A phenylalanine on one of the target's helices lies within reach of two binder strands, part of a largely hydrophobic site that also includes an exposed pair of strand edges. The target is a bacterial glycosyl transferase 2 family protein, possibly a single domain of it, and the binder is a 66-residue miniprotein. All structures and binding changes here are a model's predictions, and none has been observed.

Target: MNQPFFSIVIPTYNRPDRLKNCLQSISNLDYPRDRFEVIIIDDGSSMSLEPIVTPFHQQIEITFITQANAGPASARNTGAAKARGKFIVFTDDDCQPKPNWLNSLETQFTRTPKSLLGGKTLNRSERIICIQPPVNY

Starting binder: SYYTLVYDKDGGIMIVIEDLPIELNVYFDKKKKEYILEIKDKKGTNDFAVSKKQADLVQKFIEENQ

Modelled complex:
């Protein structure tokens, strides 16, 4: 797979049914499969979550990582370090996105000018805060 | 959540807001030795581990917009 446009990072902990529903919704996204990947971080669940994830490998590019429990911020950081996408999108394991979710995000990014210094950027239908590193002096 | 947090590959932070209010805070967690971005919406608070550079950028944004 070439570099995906999106990497969806999903921390999860002891919520197999929530994770399954989340992955089912992601499998129904209208976005091209070769343009996104999913990175799931099991933050030390008391049971194996691999059986939940395994059926979705045929439909979605998934990376599944298990770590010792350290909280969702640590799990998100683990996922971000593995992400290959141009954009890293954080979502919870109880998210059930609509089919056009990633299309809507991409449209917002292409229509909204980015600030070089982390200023506010607003579009007509959404609010977006862009905080960017400065260009080298 | 009433927002989507997105990092770009160059270390920029984007927050796509679906509904307000959204409250931002950054701090250093001495126990974890990590910088934390805290985002609060109507449903609660989520924590995101960020780099020092990202934390400094967000802190500057917060100060400029208060």
């Amino acid at each position: 797979m070439n570099q995906p446009f999106f990497s969806i990072v999903i921390p999860t902990y002891n919520r197999p049914d929530r994770l399954k529903n989340c992955l089912q919704s992601i499998s129904n996204l209208d976005y091209p499969r070769d343009r996104f990947e999913v990175i799931i971080i099991d933050d030390g669940s008391s049971m194996s979550l691999e059986p939940i994830v395994t059926p979705f490998h045929q439909q979605i590019e998934i990376t599944f990582i298990t770590q010792a429990n350290a909280g969702p911020a640590s799990a998100r950081n683990t996922g971000a370090a593995k992400a290959r996408g141009k954009f890293i999108v954080f979502t919870d394991d109880d998210c059930q996105p609509k089919p056009n979710w990633l299309n809507s995000l991409e449209t917002q990014f292409t229509r909204t000018p980015k600030s070089l210094l982390g200023g506010k950027t607003l579009n007509r239908s959404e609010r977006i805060i862009c905080i960017q590193p400065p260009v080298n002096y | 959540s009433y927002y989507t947090l997105v990092y770009d590959k160059d270390g920029g932070i984007m927050i796509v807001i679906e509904d307000l209010p959204i409250e931002l805070n950054v701090y250093f967690d001495k126990k974890k030795k990590e910088y934390i971005l805290e985002i609060k919406d109507k449903k609660g608070t989520n924590d995101f581990a960020v780099s020092k550079k990202q934390a400094d950028l967000v802190q500057k944004f917060i100060e400029e917009n208060q």

The phenylalanine is F109. The binder's first strand pairs with target I88 and F90, and its second with target R127, I129 and I131. Its fifth strand meets the target helix bearing R76, and its helix covers I131 and P133. Below, positions up to 66 are the binder's unless marked otherwise, and higher ones are the target's. Each mutant is built on and compared with the incumbent, the best design so far.

The first mutant combines M14E and N46V. M14 packs against F87, F109 and C130, while N46 only grazes R76 and D92. It comes out far behind in the prediction, with no reliable bound structure. Burying a carboxylate among aromatic rings is a likely cost, though the substitutions are not separated.

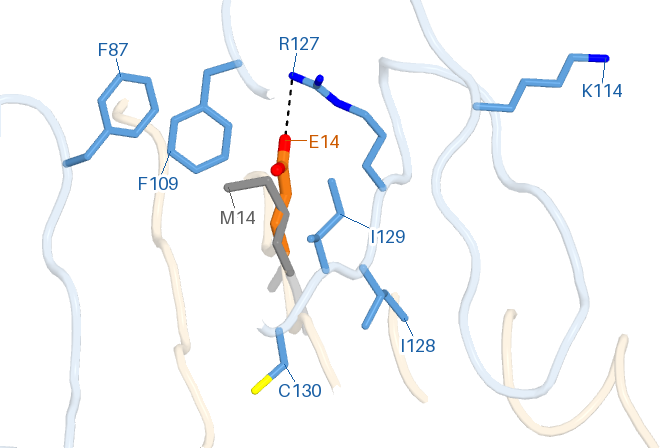
M14E near target F87, F109 and C130, with the old side chain gray, the new one orange and target residues blue. Only one of the repeated predictions is pictured each time, with dashes for its possible hydrogen bonds; the discussion ignores those that don't recur across predictions.

I17P changes a residue that hydrogen-bonds to the R127 backbone and rests against R127 and I129. The prediction puts it behind, and the binder finds no dependable position. Proline lacks an amide hydrogen and fits poorly in a sheet, so it probably disrupts the pairing.

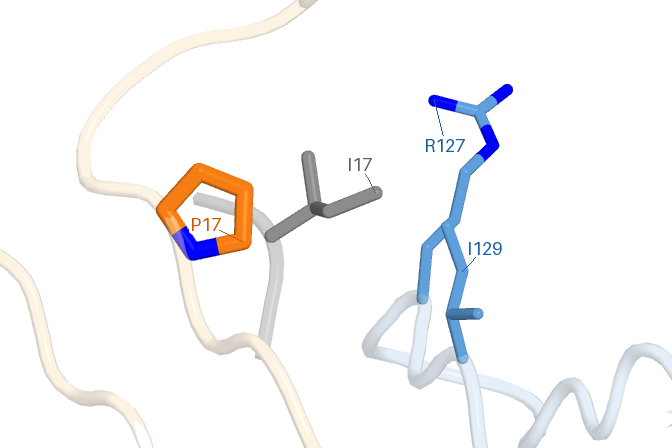
I17P, laid onto the earlier design's pose, beside target R127 and I129.

Next come L5S, N46R and F61V together. L5 pairs with and leans on F90, N46 skims R76 and D92, and F61 covers I129 and I131. This mutant falls far behind in the prediction, and its placement is uncertain. Shrinking two hydrophobic side chains could be responsible, as could bringing an arginine near R76.

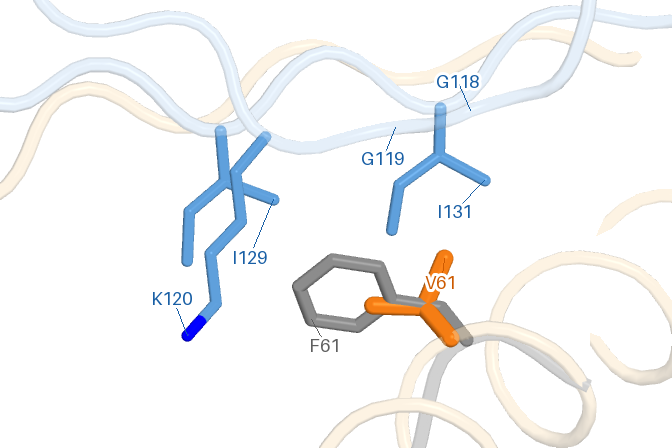
F61V, laid onto the earlier design's pose, near target I129 and I131.

D8P is paired with K32R. D8 lies against F87 and hydrogen-bonds to Q132, whereas K32 just brushes A70. The pair comes out far behind, with no trustworthy complex predicted. A proline in the first pairing strand is the likelier culprit than a conservative change at the rim.

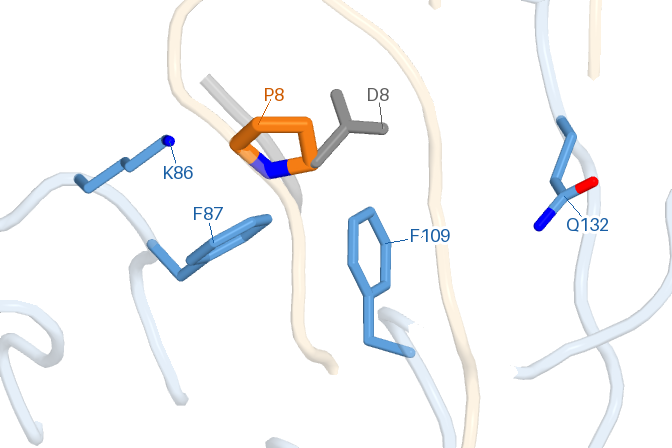
D8P among target K86, F87, F109 and Q132.

I13V and A49V alter a backbone partner of I131 and a small residue facing A73 and N77. The mutant comes out far ahead in the prediction and becomes the incumbent, carrying both forward. Each valine keeps its predecessor's partners, so the contacts do not explain the gain. Valine's preference for strands may help at 49, but neither substitution is tested alone.

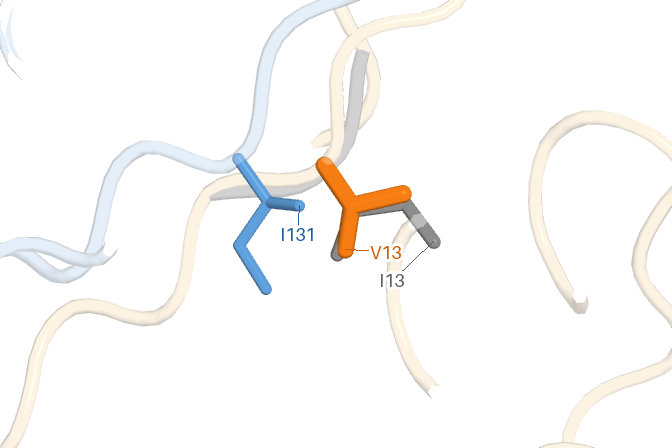
I13V beside target I131.

G12S and L57F follow. G12 lightly touches I131, Q132 and P133, and L57 sits against Q132 and P133. In the prediction they land far behind, without a credible binding geometry. Both add bulk against the same stretch of target, which suggests crowding.

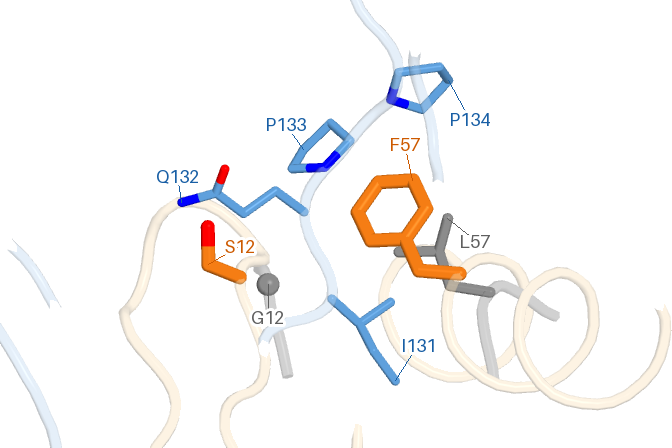
L57F and G12S near target I131, Q132, P133 and P134.

Y7L replaces a tyrosine that pairs with the I88 backbone and packs against F90. It comes out ahead in the prediction and is kept in the new incumbent. Leucine retains both interactions while the surroundings shift. V6 reaches L105, K9 reaches I88, and M14 trades F87 for Q108; D8 loses its bond to Q132, and V49 leaves A73. The smaller side chain may let the strand settle more comfortably.

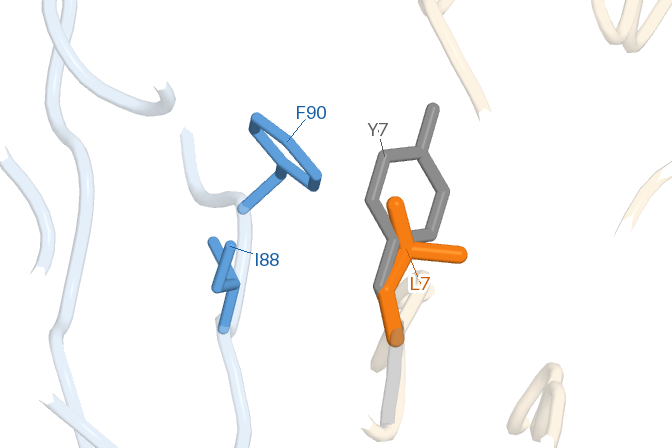
Y7L beside target I88 and F90.

D10P acts on a loop aspartate that forms a salt bridge with K86 in the incumbent. The prediction leaves this mutant far behind. Proline makes no lasting target contact, D8 also loses its salt bridge to K86, and F61 slips off G118. Lost charge pairing and a constrained turn probably both contribute.

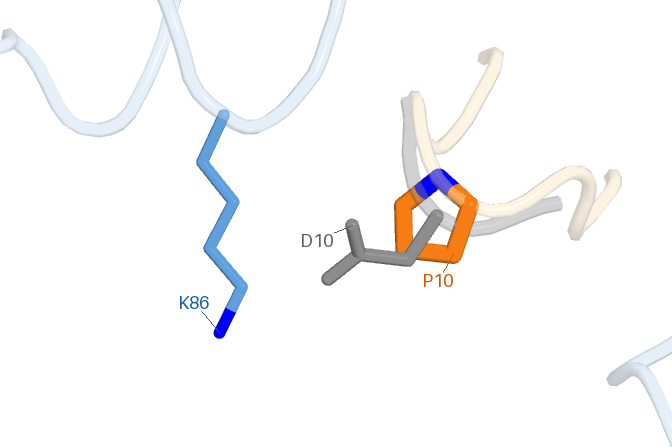
D10P near target K86.

S1A, D47N and K53R arrive together. S1 hydrogen-bonds to D92, D47 grazes A73 and R76, and K53 rests on P133. The mutant comes out level in the prediction, and the incumbent stays. A1 and N47 bond through their backbones to D92 and R76 respectively, and R53 still meets P133. These positions seem tolerant of mild changes.

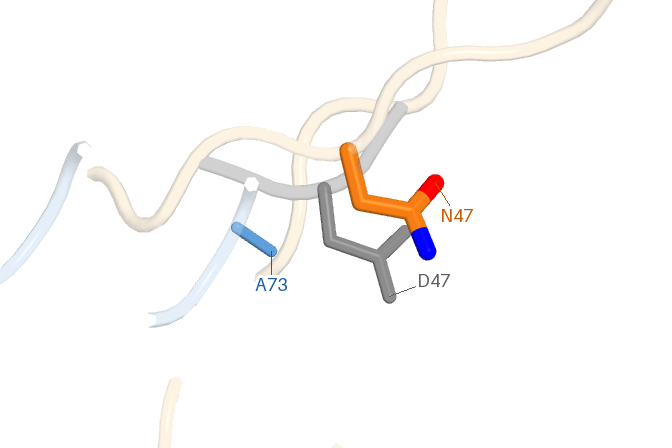
D47N near target A73.

D8H is combined with F61Y. D8 now pairs its charge with K86 and lies against F87, while F61 touches G118, I129 and I131. The combination comes out behind in the prediction. H8 packs against K86, F87 and F109, but neither it nor D10 forms a salt bridge to K86. Y61 keeps both isoleucines and leaves G118. The missing charge pairs are a plausible cause.

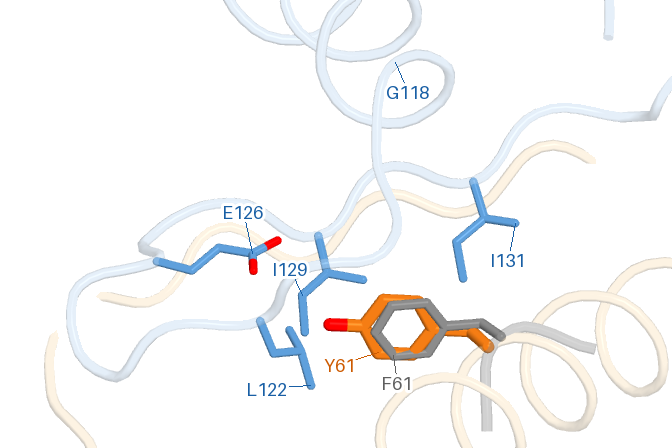
F61Y near target G118, I129 and I131.

K53R alone revisits the lysine resting on P133. It draws level in the prediction and is not kept. Arginine makes the same contact, S1 gains a backbone bond to D92, and F61 leaves G118. Either long basic side chain appears to serve.

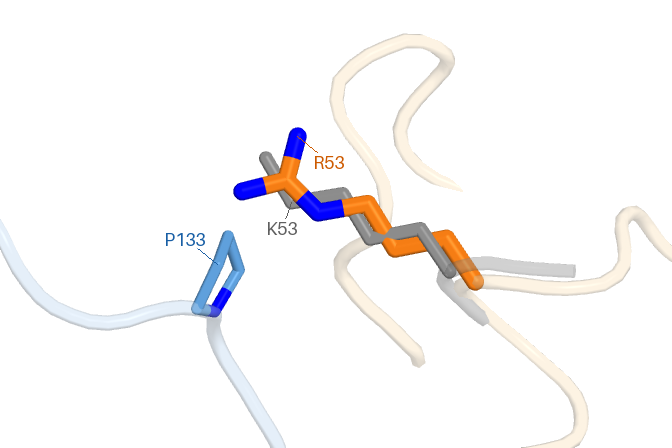
K53R beside target P133.

I17L, L20M and F61L exchange one hydrophobic residue for another. I17 pairs with R127 and packs on it and I129, L20 has no persistent partner, and F61 covers G118, I129 and I131. The predicted result is about even, so the incumbent remains. L17 reproduces the old contacts, M20 stays free, and L61 holds both isoleucines while moving to G119. An aromatic ring therefore seems optional at 61.

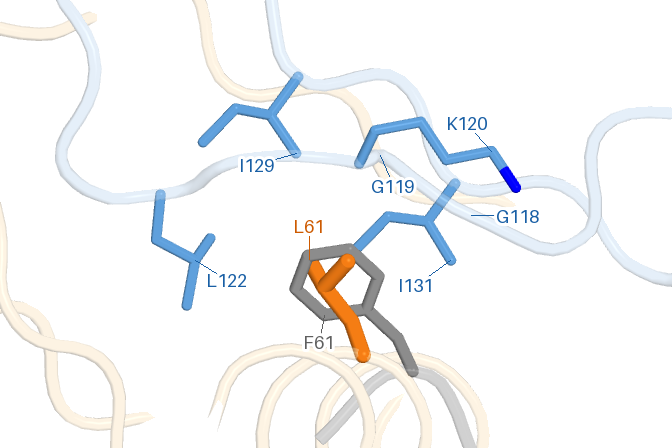
F61L near target G118, G119, I129 and I131.

D8H by itself replaces the aspartate that engages K86 and F87. The prediction places it behind. Histidine again packs against K86, F87 and F109, both salt bridges to K86 disappear, and F61 leaves G118. The added packing apparently cannot replace the charge pairing, and D8H is enough to account for the earlier setback with F61Y.

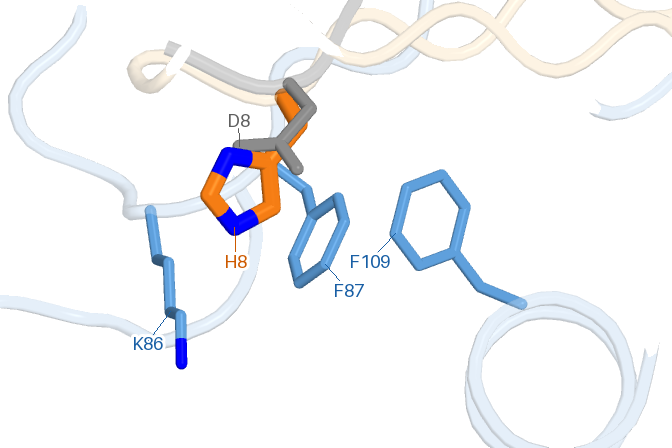
D8H among target K86, F87 and F109.

M14Y, V49H and F61Y make up the next mutant. M14 touches Q108, F109, I128 and C130, V49 touches N77, and F61 covers G118, I129 and I131. It comes out ahead in the prediction, and all three pass into the new incumbent. Y14 packs against F87, F109, C130 and Q132 and hydrogen-bonds to Q132. H49 spans A73 and N77, Y61 trades G118 for K120, and V6 loses L105. Tyrosine plausibly suits an aromatic patch with a polar rim, though the gain belongs to the set.

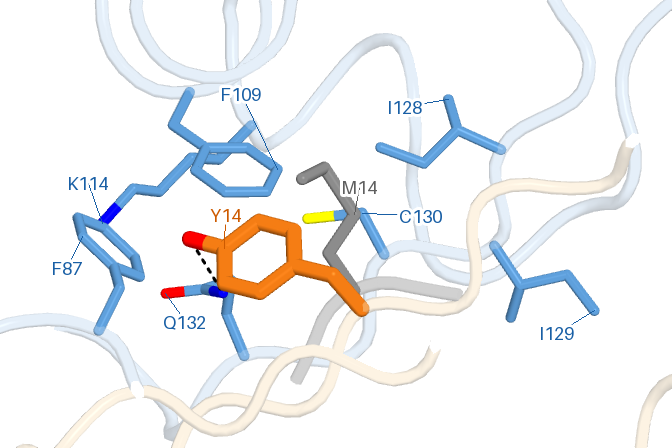
M14Y among target F87, F109, C130 and Q132.

S1D and V13F change the serine bonded to D92 and the valine paired with I131. This mutant trails far behind in the prediction. D1 touches C95 but sits close to the like charges of D92 and D94. F13 keeps the backbone bond and adds packing on I131. Elsewhere some packing is gained, but K9 leaves G85, V16 leaves I128, and N46 loses a hydrogen bond to R76. Charge repulsion, displacement by the larger ring, or both could be at work.

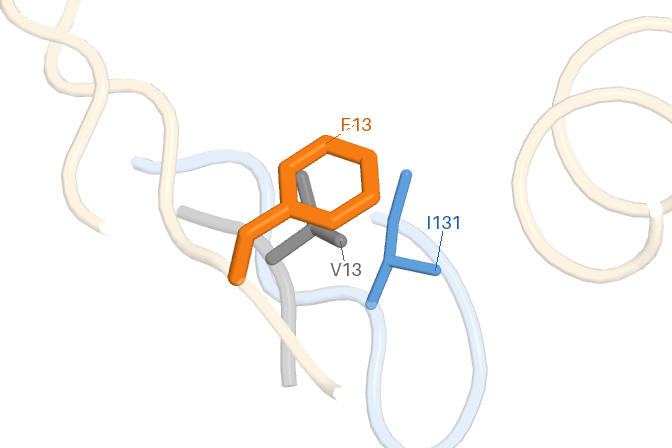
V13F beside target I131.

V6L and Y14A alter two residues that share F87 and F109. V6 also touches V89, and Y14 also engages C130 and Q132. Together they come out far behind in the prediction. L6 contacts V89 and L105 but neither ring, A14 retains only F109, and K9 leaves G85. The aromatic patch is probably left poorly covered.

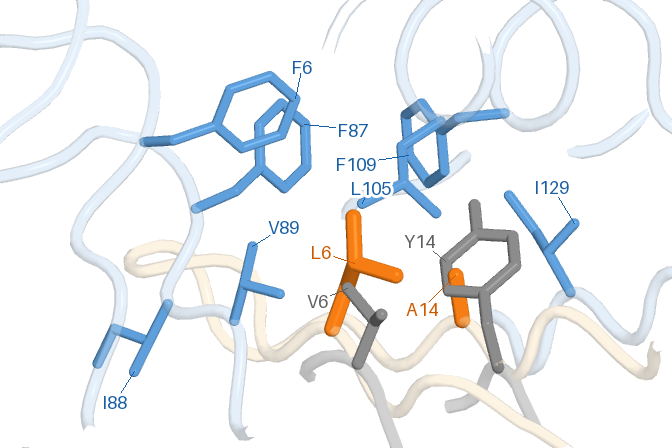
Y14A and V6L near target F87, V89, L105 and F109.

Y14L changes only the tyrosine that spans F87, F109 and C130 and bonds to Q132. The prediction has it behind. Leucine meets Q108, F109 and C130 but misses F87 and Q132, and H49 leaves A73. New contacts from S1, V6 and K9 do not compensate. Tyrosine's reach and hydroxyl therefore seem to offer more than hydrophobicity alone.

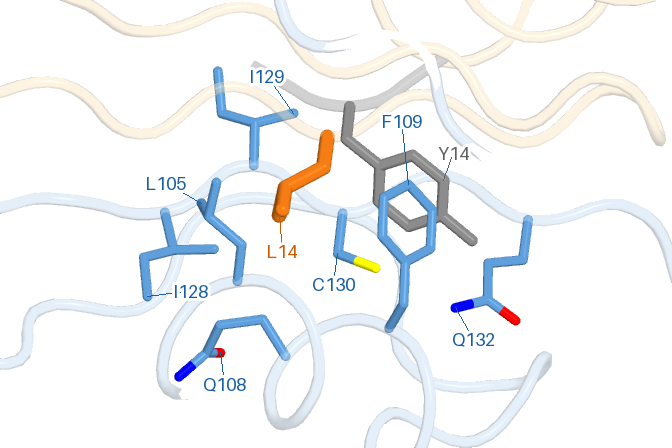
Y14L near target Q108, F109, C130 and Q132.

L7V, N46P and H49Q are made together. L7 pairs with I88 and packs against F90, N46 hydrogen-bonds to and rests on R76, and H49 spans A73 and N77. The mutant comes out far behind in the prediction, with no reliable docked arrangement. Proline in the fifth strand is one suspect and shorter reach toward F90 another.

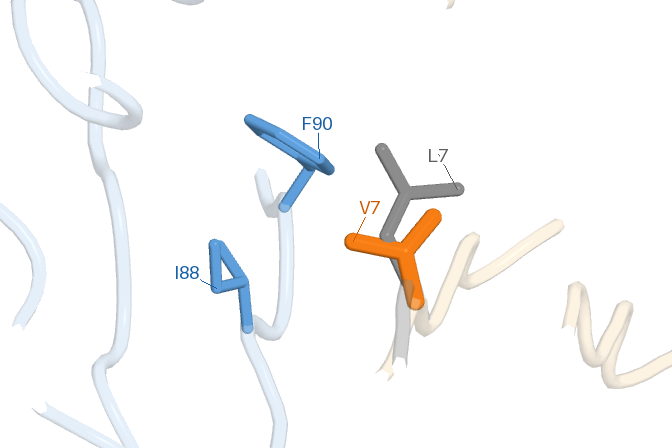
L7V beside target I88 and F90.

The best design overall carries Y7L, I13V, M14Y, A49H and F61Y. It comes out far ahead of the start in the prediction, and its interface is modelled with confidence.

Final binder: SYYTLVLDKDGGVYIVIEDLPIELNVYFDKKKKEYILEIKDKKGTNDFHVSKKQADLVQKYIEENQ

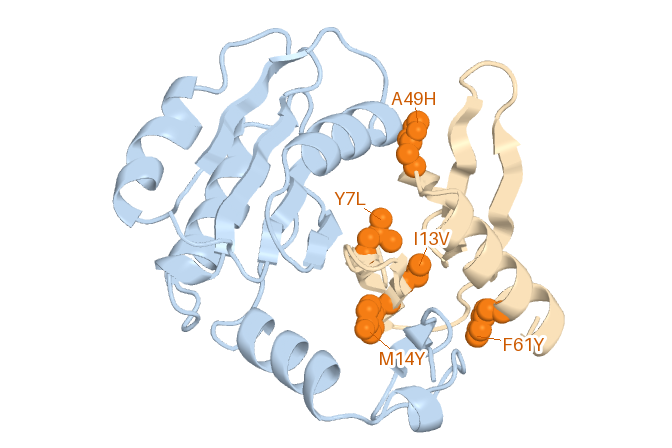
The final complex, with the target pale blue, the binder pale orange and side chains that differ from the start as orange spheres.

The predictions favor a binder that pairs with both target strand edges, using positions 5, 7 and 9 along K86 to F90, and 13, 15 and 17 along R127 to I131. Leucine is preferred to tyrosine at 7, and tyrosine to leucine at 14, where it covers F87 and F109 and bonds to Q132. Aspartates at 8 and 10 suit K86. The best design also has hydrophobic L5, V6, V13 and L57, with N46, F48 and H49 facing the R76 helix, although these are not tested singly. Position 61 appears to accept phenylalanine, tyrosine or leucine over I129 and I131, and 53 takes lysine or arginine.

The predictions disfavor proline in the pairing strands or their connecting turn, and loss of the acids near K86. On the weaker evidence of combined substitutions, they also disfavor an acidic or tiny residue at 14, an acid near D92, and extra bulk at 12, 13 or 57.